User: The target is an oxidoreductase from Eggerthellaceae, possibly just one domain: MDMTKAFLINYDDCFGCHACEVACQMLHDLPVGQYGIKVECVGPWEYGTKKWQYDFVPVYTAQCTQCPERTSAGLLPSCVQHCEAQCLRYGDVDDLAAELDGQQKLILQVPPKPCSGAIA

The starting binder is a nanobody, numbered sequentially along its chain: QVQLVESGGGLVQAGGSLRLSCAVSGRTSSVAQMGWFRQAPGKEREFVAGITWRAGRSYVADSAKGRFTISRDNAKNSVYLQMDSLKPEDTALYYCAATPYYYNLKKLRPGLMAYWGQGTQVTVSS

A model of the two together, with the target as the first chain:
Amino acid sequence: MDMTKAFLINYDDCFGCHACEVACQMLHDLPVGQYGIKVECVGPWEYGTKKWQYDFVPVYTAQCTQCPERTSAGLLPSCVQHCEAQCLRYGDVDDLAAELDGQQKLILQVPPKPCSGAIA
Amino acid sequence: QVQLVESGGGLVQAGGSLRLSCAVSGRTSSVAQMGWFRQAPGKEREFVAGITWRAGRSYVADSAKGRFTISRDNAKNSVYLQMDSLKPEDTALYYCAATPYYYNLKKLRPGLMAYWGQGTQVTVSS
Repeated sequence: MDMTKAFLINYDDCFGCHACEVACQMLHDLPVGQYGIKVECVGPWEYGTKKWQYDFVPVYTAQCTQCPERTSAGLLPSCVQHCEAQCLRYGDVDDLAAELDGQQKLILQVPPKPCSGAIA
Repeated sequence: QVQLVESGGGLVQAGGSLRLSCAVSGRTSSVAQMGWFRQAPGKEREFVAGITWRAGRSYVADSAKGRFTISRDNAKNSVYLQMDSLKPEDTALYYCAATPYYYNLKKLRPGLMAYWGQGTQVTVSS
């Protein structure tokens, strides 16, 4: 039985270069303004004495396919391959979950299913 | 940056046992998988065993299955290769390696690894 795949996002290291967005767009022929992965800037705001919230956070969307041609061949998803900061990992959800330690800025995301927008 | 230092190699008689150690230092949080590889004289470097650093899930190559065991101790930042029932064809320079990504452990190969140790010699005499 295949293990659920997920992405681990370490946004301690992300500096907002957007290479992951472009890599995904180029591989999947996504038009400008559509994203399988989107880097969001959370902040800046000050919340205490010399304490600031200011992070770039990659987030996967329903347009993420997990790059099946690449991953079935044992290669990394395009976004993971092209992240210069090495802030993205892809693999079995149990392997990735073992990295969660409460100390690092980590998000574990199973890519969402496409949303069917038709509600009667 | 991650540094890897192997130890525990040596000369051993066929049928004997040896335990290799790999000390991991530097940015150890960046390590996802570790592996042992070996290179016999005149041959290409080949995969021996691999392990997921945090979960501890492992795989041993068919040539060593049942004889070698890979393990890790995250508290000591170390990976071990227990080699039992050693054969002369196990003679090689053994390398510890690490990668920041999760690959299929059954298909690990040298080109997927980002960091390498200097190697430790294992010689098995008949």

Where do they meet?

Reply: The target offers an acidic patch at Asp92, Asp95 and Glu99, a strand carrying Arg89, a hydrophobic spot at Leu76 and Val80, and a loop bearing Asp13. The nanobody approaches with its CDR loops. All structures and binding effects here are computed, not measured. Each candidate is compared with the working design, the best so far.

User: What happens with phenylalanine in place of the binder's Tyr101?

Reply: That swap is predicted to be strongly deleterious. Both rings rest against the target's Leu76 and Val80 from CDR3. The missing hydroxyl presumably matters, though these contacts don't show why.

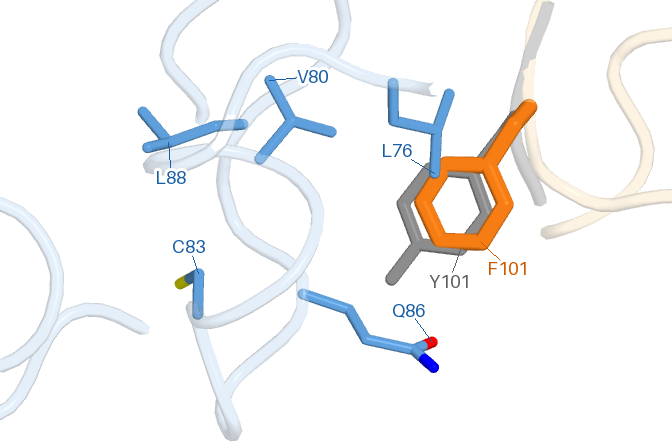
Phenylalanine in place of Tyr101 near target Leu76, Val80 and Gln86, with the old side chain gray, the new one orange and target residues blue. Dashes in these pictures mark polar contacts in a single prediction; some don't hold up in repeat predictions, and the text doesn't count them.

User: And arginine in place of Pro100, next door?

Reply: It is predicted to be highly deleterious. Pro100 makes a backbone hydrogen bond with the target's Arg89, whereas this candidate has no reliable docked position. Losing proline's rigidity or bringing like charges together could be responsible.

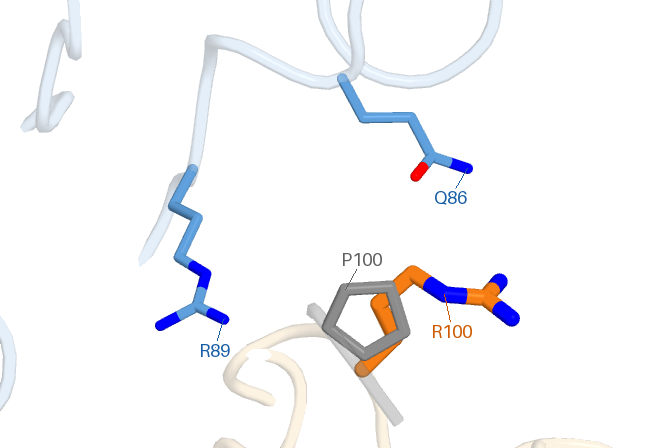
Arginine in place of Pro100, with target Gln86 and Arg89.

User: How about lysine in place of Tyr101?

Reply: The predicted effect is strongly deleterious, and the binding arrangement becomes uncertain. A flexible, charged chain is probably a poor substitute for a ring against the target's nonpolar Leu76 and Val80.

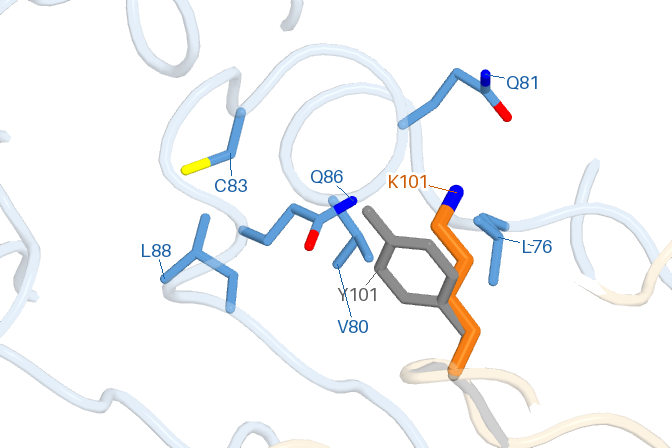
Lysine in place of Tyr101, overlaid on the earlier pose near target Leu76 and Val80.

User: What about lysine in place of Arg27, together with serine in place of Thr99?

Reply: The pair is predicted to be beneficial and enters the working design. The contacts don't explain the gain. In CDR1, Lys27 lacks arginine's salt bridge to the target's Asp13, and the binder's Arg54 loses its bridge to the target's Glu99. Neither threonine nor serine at CDR3 position 99 touches the target consistently. Neither swap can take the credit alone.

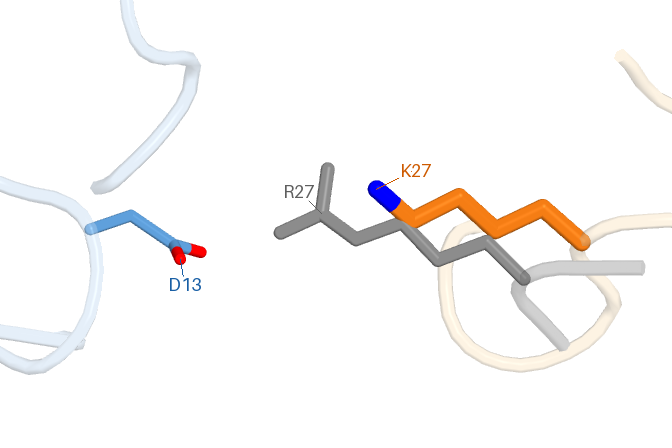
Lysine in place of Arg27, with target Asp13.

User: In CDR2, what does arginine in place of Thr52 do?

Reply: This is predicted to be beneficial, so it is carried forward. Threonine only leans on the target's Asp95. Arginine keeps that contact and adds a salt bridge, a plausible advantage on an acidic surface. The binder's Lys27 also now pairs with the target's Asp13.

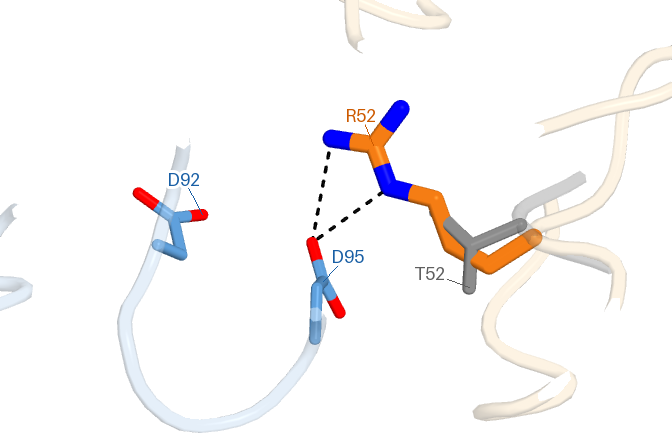
Arginine in place of Thr52, with target Asp92 and Asp95.

User: And tryptophan in place of that Arg52?

Reply: The swap is predicted to be severely deleterious, leaving no dependable pose. Tryptophan cannot form the salt bridge to the target's Asp95, and its rigid bulk may fit poorly there.

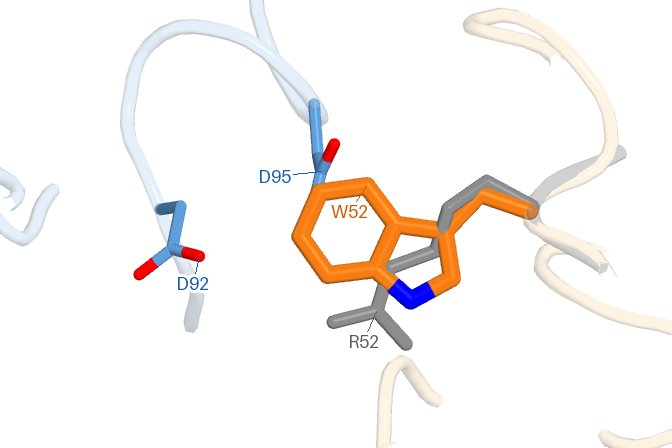
Tryptophan in place of Arg52, overlaid on the earlier pose near target Asp92 and Asp95.

User: How does methionine in place of Tyr101 fare?

Reply: It is predicted to be strongly deleterious, with docking unresolved. In the current working design, Tyr101 hydrogen-bonds to the target's Gln86 as well as covering Leu76 and Val80. Methionine is hydrophobic but offers neither ring nor hydroxyl.

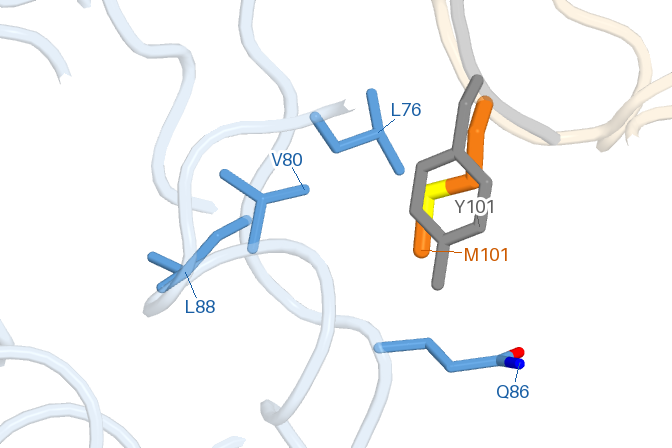
Methionine in place of Tyr101, with target Leu76, Val80 and Gln86.

User: What about isoleucine in place of Val31, in CDR1?

Reply: That is predicted to be highly deleterious. Both residues merely graze the target's Arg89, so the contacts offer no explanation. The extra carbon might disturb the loop's own packing.

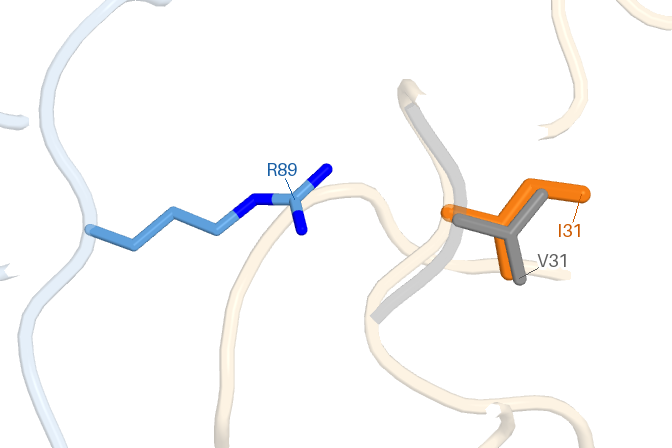
Isoleucine in place of Val31, with target Arg89.

User: And isoleucine in place of Tyr101?

Reply: The prediction is strongly deleterious, with no settled binding position. Isoleucine could suit the target's Leu76 and Val80 chemically, but it is shorter and cannot replace tyrosine's hydrogen bond to Gln86. Hydrophobicity alone seems insufficient.

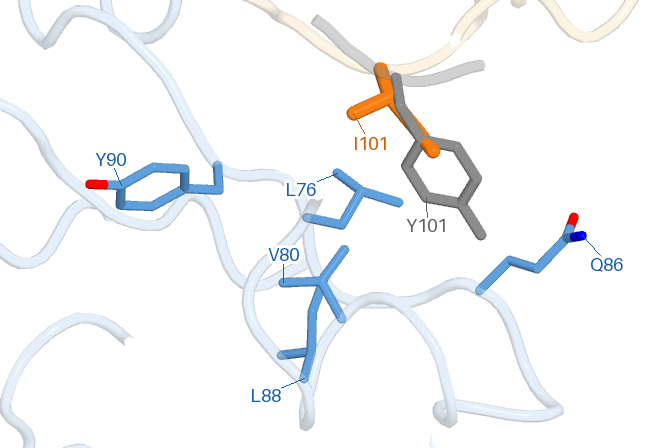
Isoleucine in place of Tyr101, with target Leu76, Val80 and Gln86.

User: What does glutamine in place of Arg52 do?

Reply: It is predicted to be deleterious, though less so than tryptophan. Glutamine still lies against the target's Asp95, but a hydrogen bond replaces the salt bridge. Together with threonine and tryptophan, this suggests that positive charge is what helps.

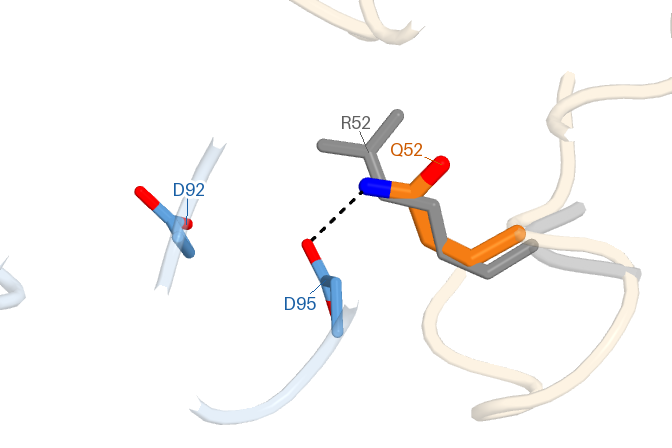
Glutamine in place of Arg52, with target Asp92 and Asp95.

User: In CDR3, how about arginine in place of Tyr102?

Reply: This candidate is predicted to be severely deleterious. Tyr102 nestles among the target's Arg89, Asp95, Leu96 and Glu99, hydrogen-bonding to Glu99. With arginine, the complex cannot be placed reliably. Despite the nearby acids, repulsion from Arg89 may dominate.

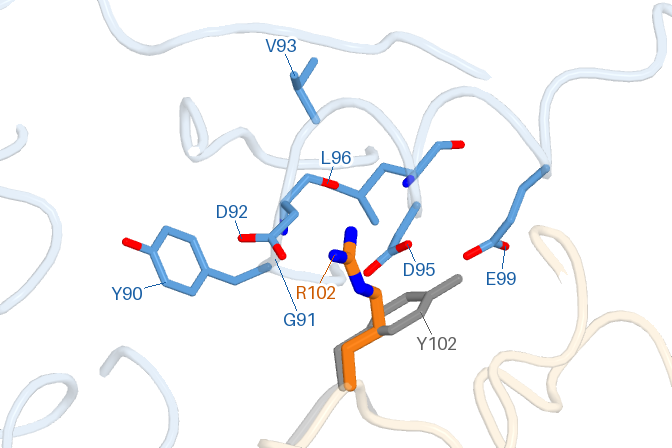
Arginine in place of Tyr102, overlaid on the earlier pose near target Asp95, Leu96 and Glu99.

User: And aspartate in place of Tyr102?

Reply: That is predicted to be roughly neutral, so tyrosine stays. Aspartate trades the ring's contacts for a salt bridge to the target's Arg89, while the binder's Ser29, Ser30 and Pro100 lose their backbone hydrogen bonds to that residue. The new charge pair appears to offset the losses.

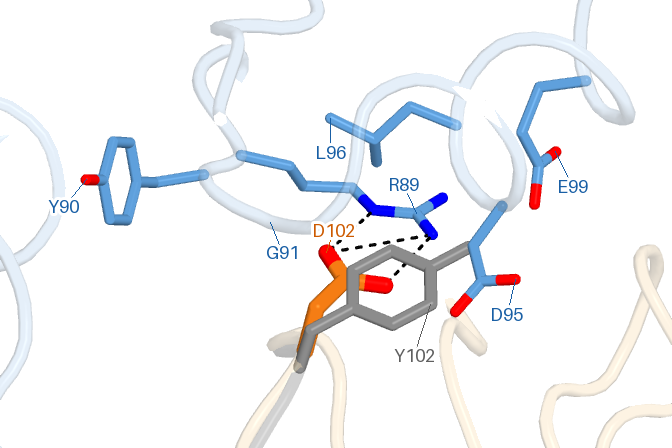
Aspartate in place of Tyr102, with target Arg89, Asp95, Leu96 and Glu99.

User: What about restoring arginine in place of Lys27?

Reply: The reversal is predicted to be strongly deleterious. Lysine's salt bridge to the target's Asp13 gives way to an uncertain pose. Arginine makes that same bridge in the starting design, so the contacts don't explain the preference for lysine in this background.

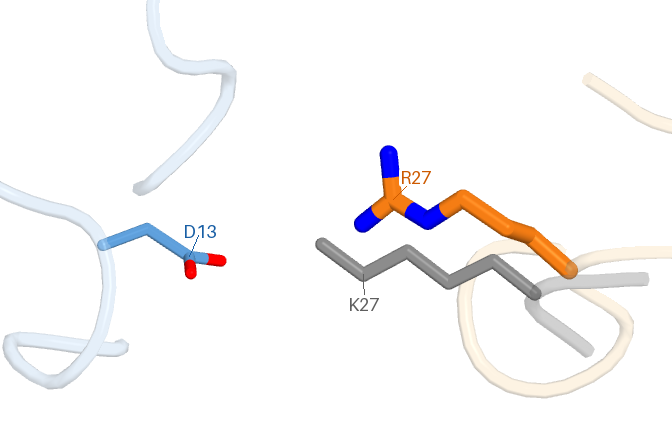
Arginine in place of Lys27, with target Asp13.

User: How does glycine in place of Ala32 fare, in CDR1?

Reply: It is predicted to be highly deleterious, and no clear docking emerges. Alanine only brushes the target's Arg89, so added backbone flexibility may matter more than the lost contact.

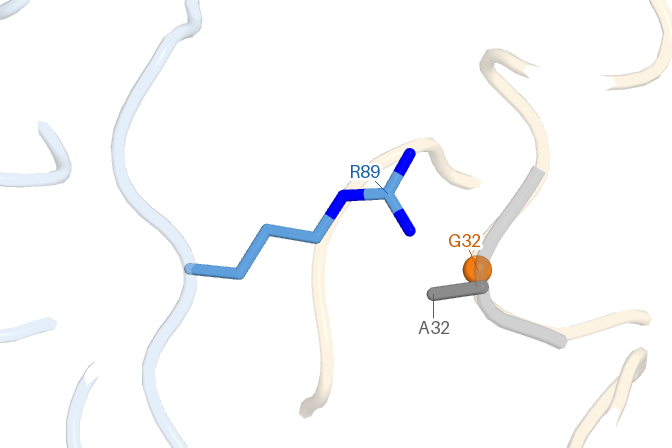
Glycine in place of Ala32, with target Arg89.

User: And aspartate in place of Asn104, in CDR3?

Reply: This swap is predicted to be beneficial and joins the working design. Neither residue has a lasting contact with the target, so the reason is unclear. An effect on loop shape or overall charge is possible.

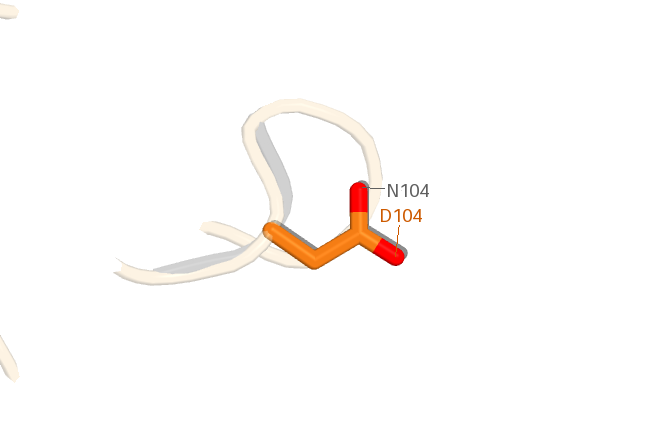
Aspartate in place of Asn104, with no target residue close enough to draw.

User: What about glycine in place of Ala32, together with proline in place of Tyr101?

Reply: The combination is predicted to be strongly deleterious, without a trustworthy pose. Ala32 now sits against the target's Arg89, and Tyr101 still engages Leu76, Val80 and Gln86. Both side chains are lost. The glycine swap is already unfavorable alone, so proline's share is unknown.

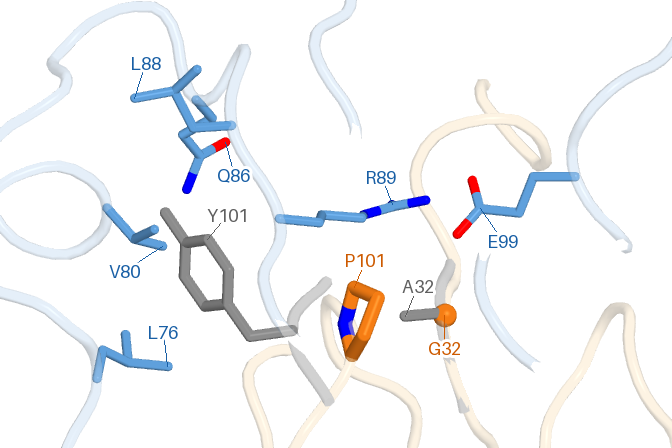
Proline in place of Tyr101 and glycine in place of Ala32, overlaid on the earlier pose near target Leu76, Val80, Gln86 and Arg89.

User: Which design comes out best overall?

Reply: The one carrying Lys27, Arg52, Ser99 and Asp104. It is predicted to be far better than the start, with a confidently modelled interface: QVQLVESGGGLVQAGGSLRLSCAVSGKTSSVAQMGWFRQAPGKEREFVAGIRWRAGRSYVADSAKGRFTISRDNAKNSVYLQMDSLKPEDTALYYCAASPYYYDLKKLRPGLMAYWGQGTQVTVSS

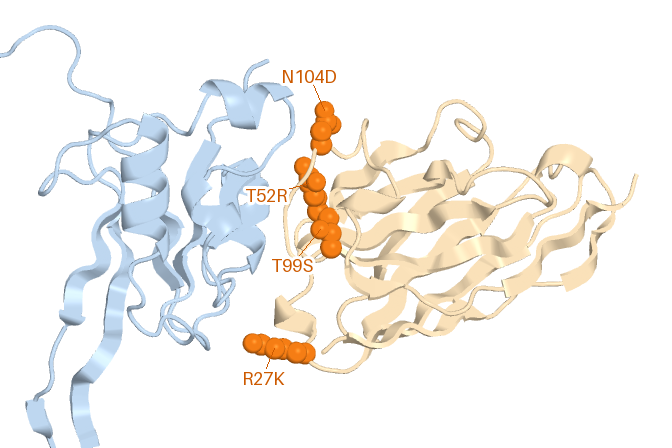
The whole final complex, with the target pale blue, the binder pale orange and the side chains that differ from the start as orange spheres.

User: So what does this target want from a binder?

Reply: The predictions favor positive charge facing its acidic residues: Arg52 at the target's Asp95, Arg57 at Asp92 and Asp95, and Lys27 at Asp13. They favor tyrosine at binder position 101, whose ring covers the target's Leu76 and Val80 while its hydroxyl can reach Gln86. Tyr102 spans the target's Arg89, Asp95, Leu96 and Glu99, although aspartate does about as well there.

The binder's Ser29, Ser30 and Pro100 hold the target's Arg89 through backbone hydrogen bonds, and Val31 and Ala32 beside it are best left alone. Aspartate is favored at binder position 104 despite making no steady contact.

The predictions argue against replacing Tyr101, even with phenylalanine, against uncharged or bulky aromatic residues at binder position 52, and against arginine at 100, at 102 or, in the improved background, at 27.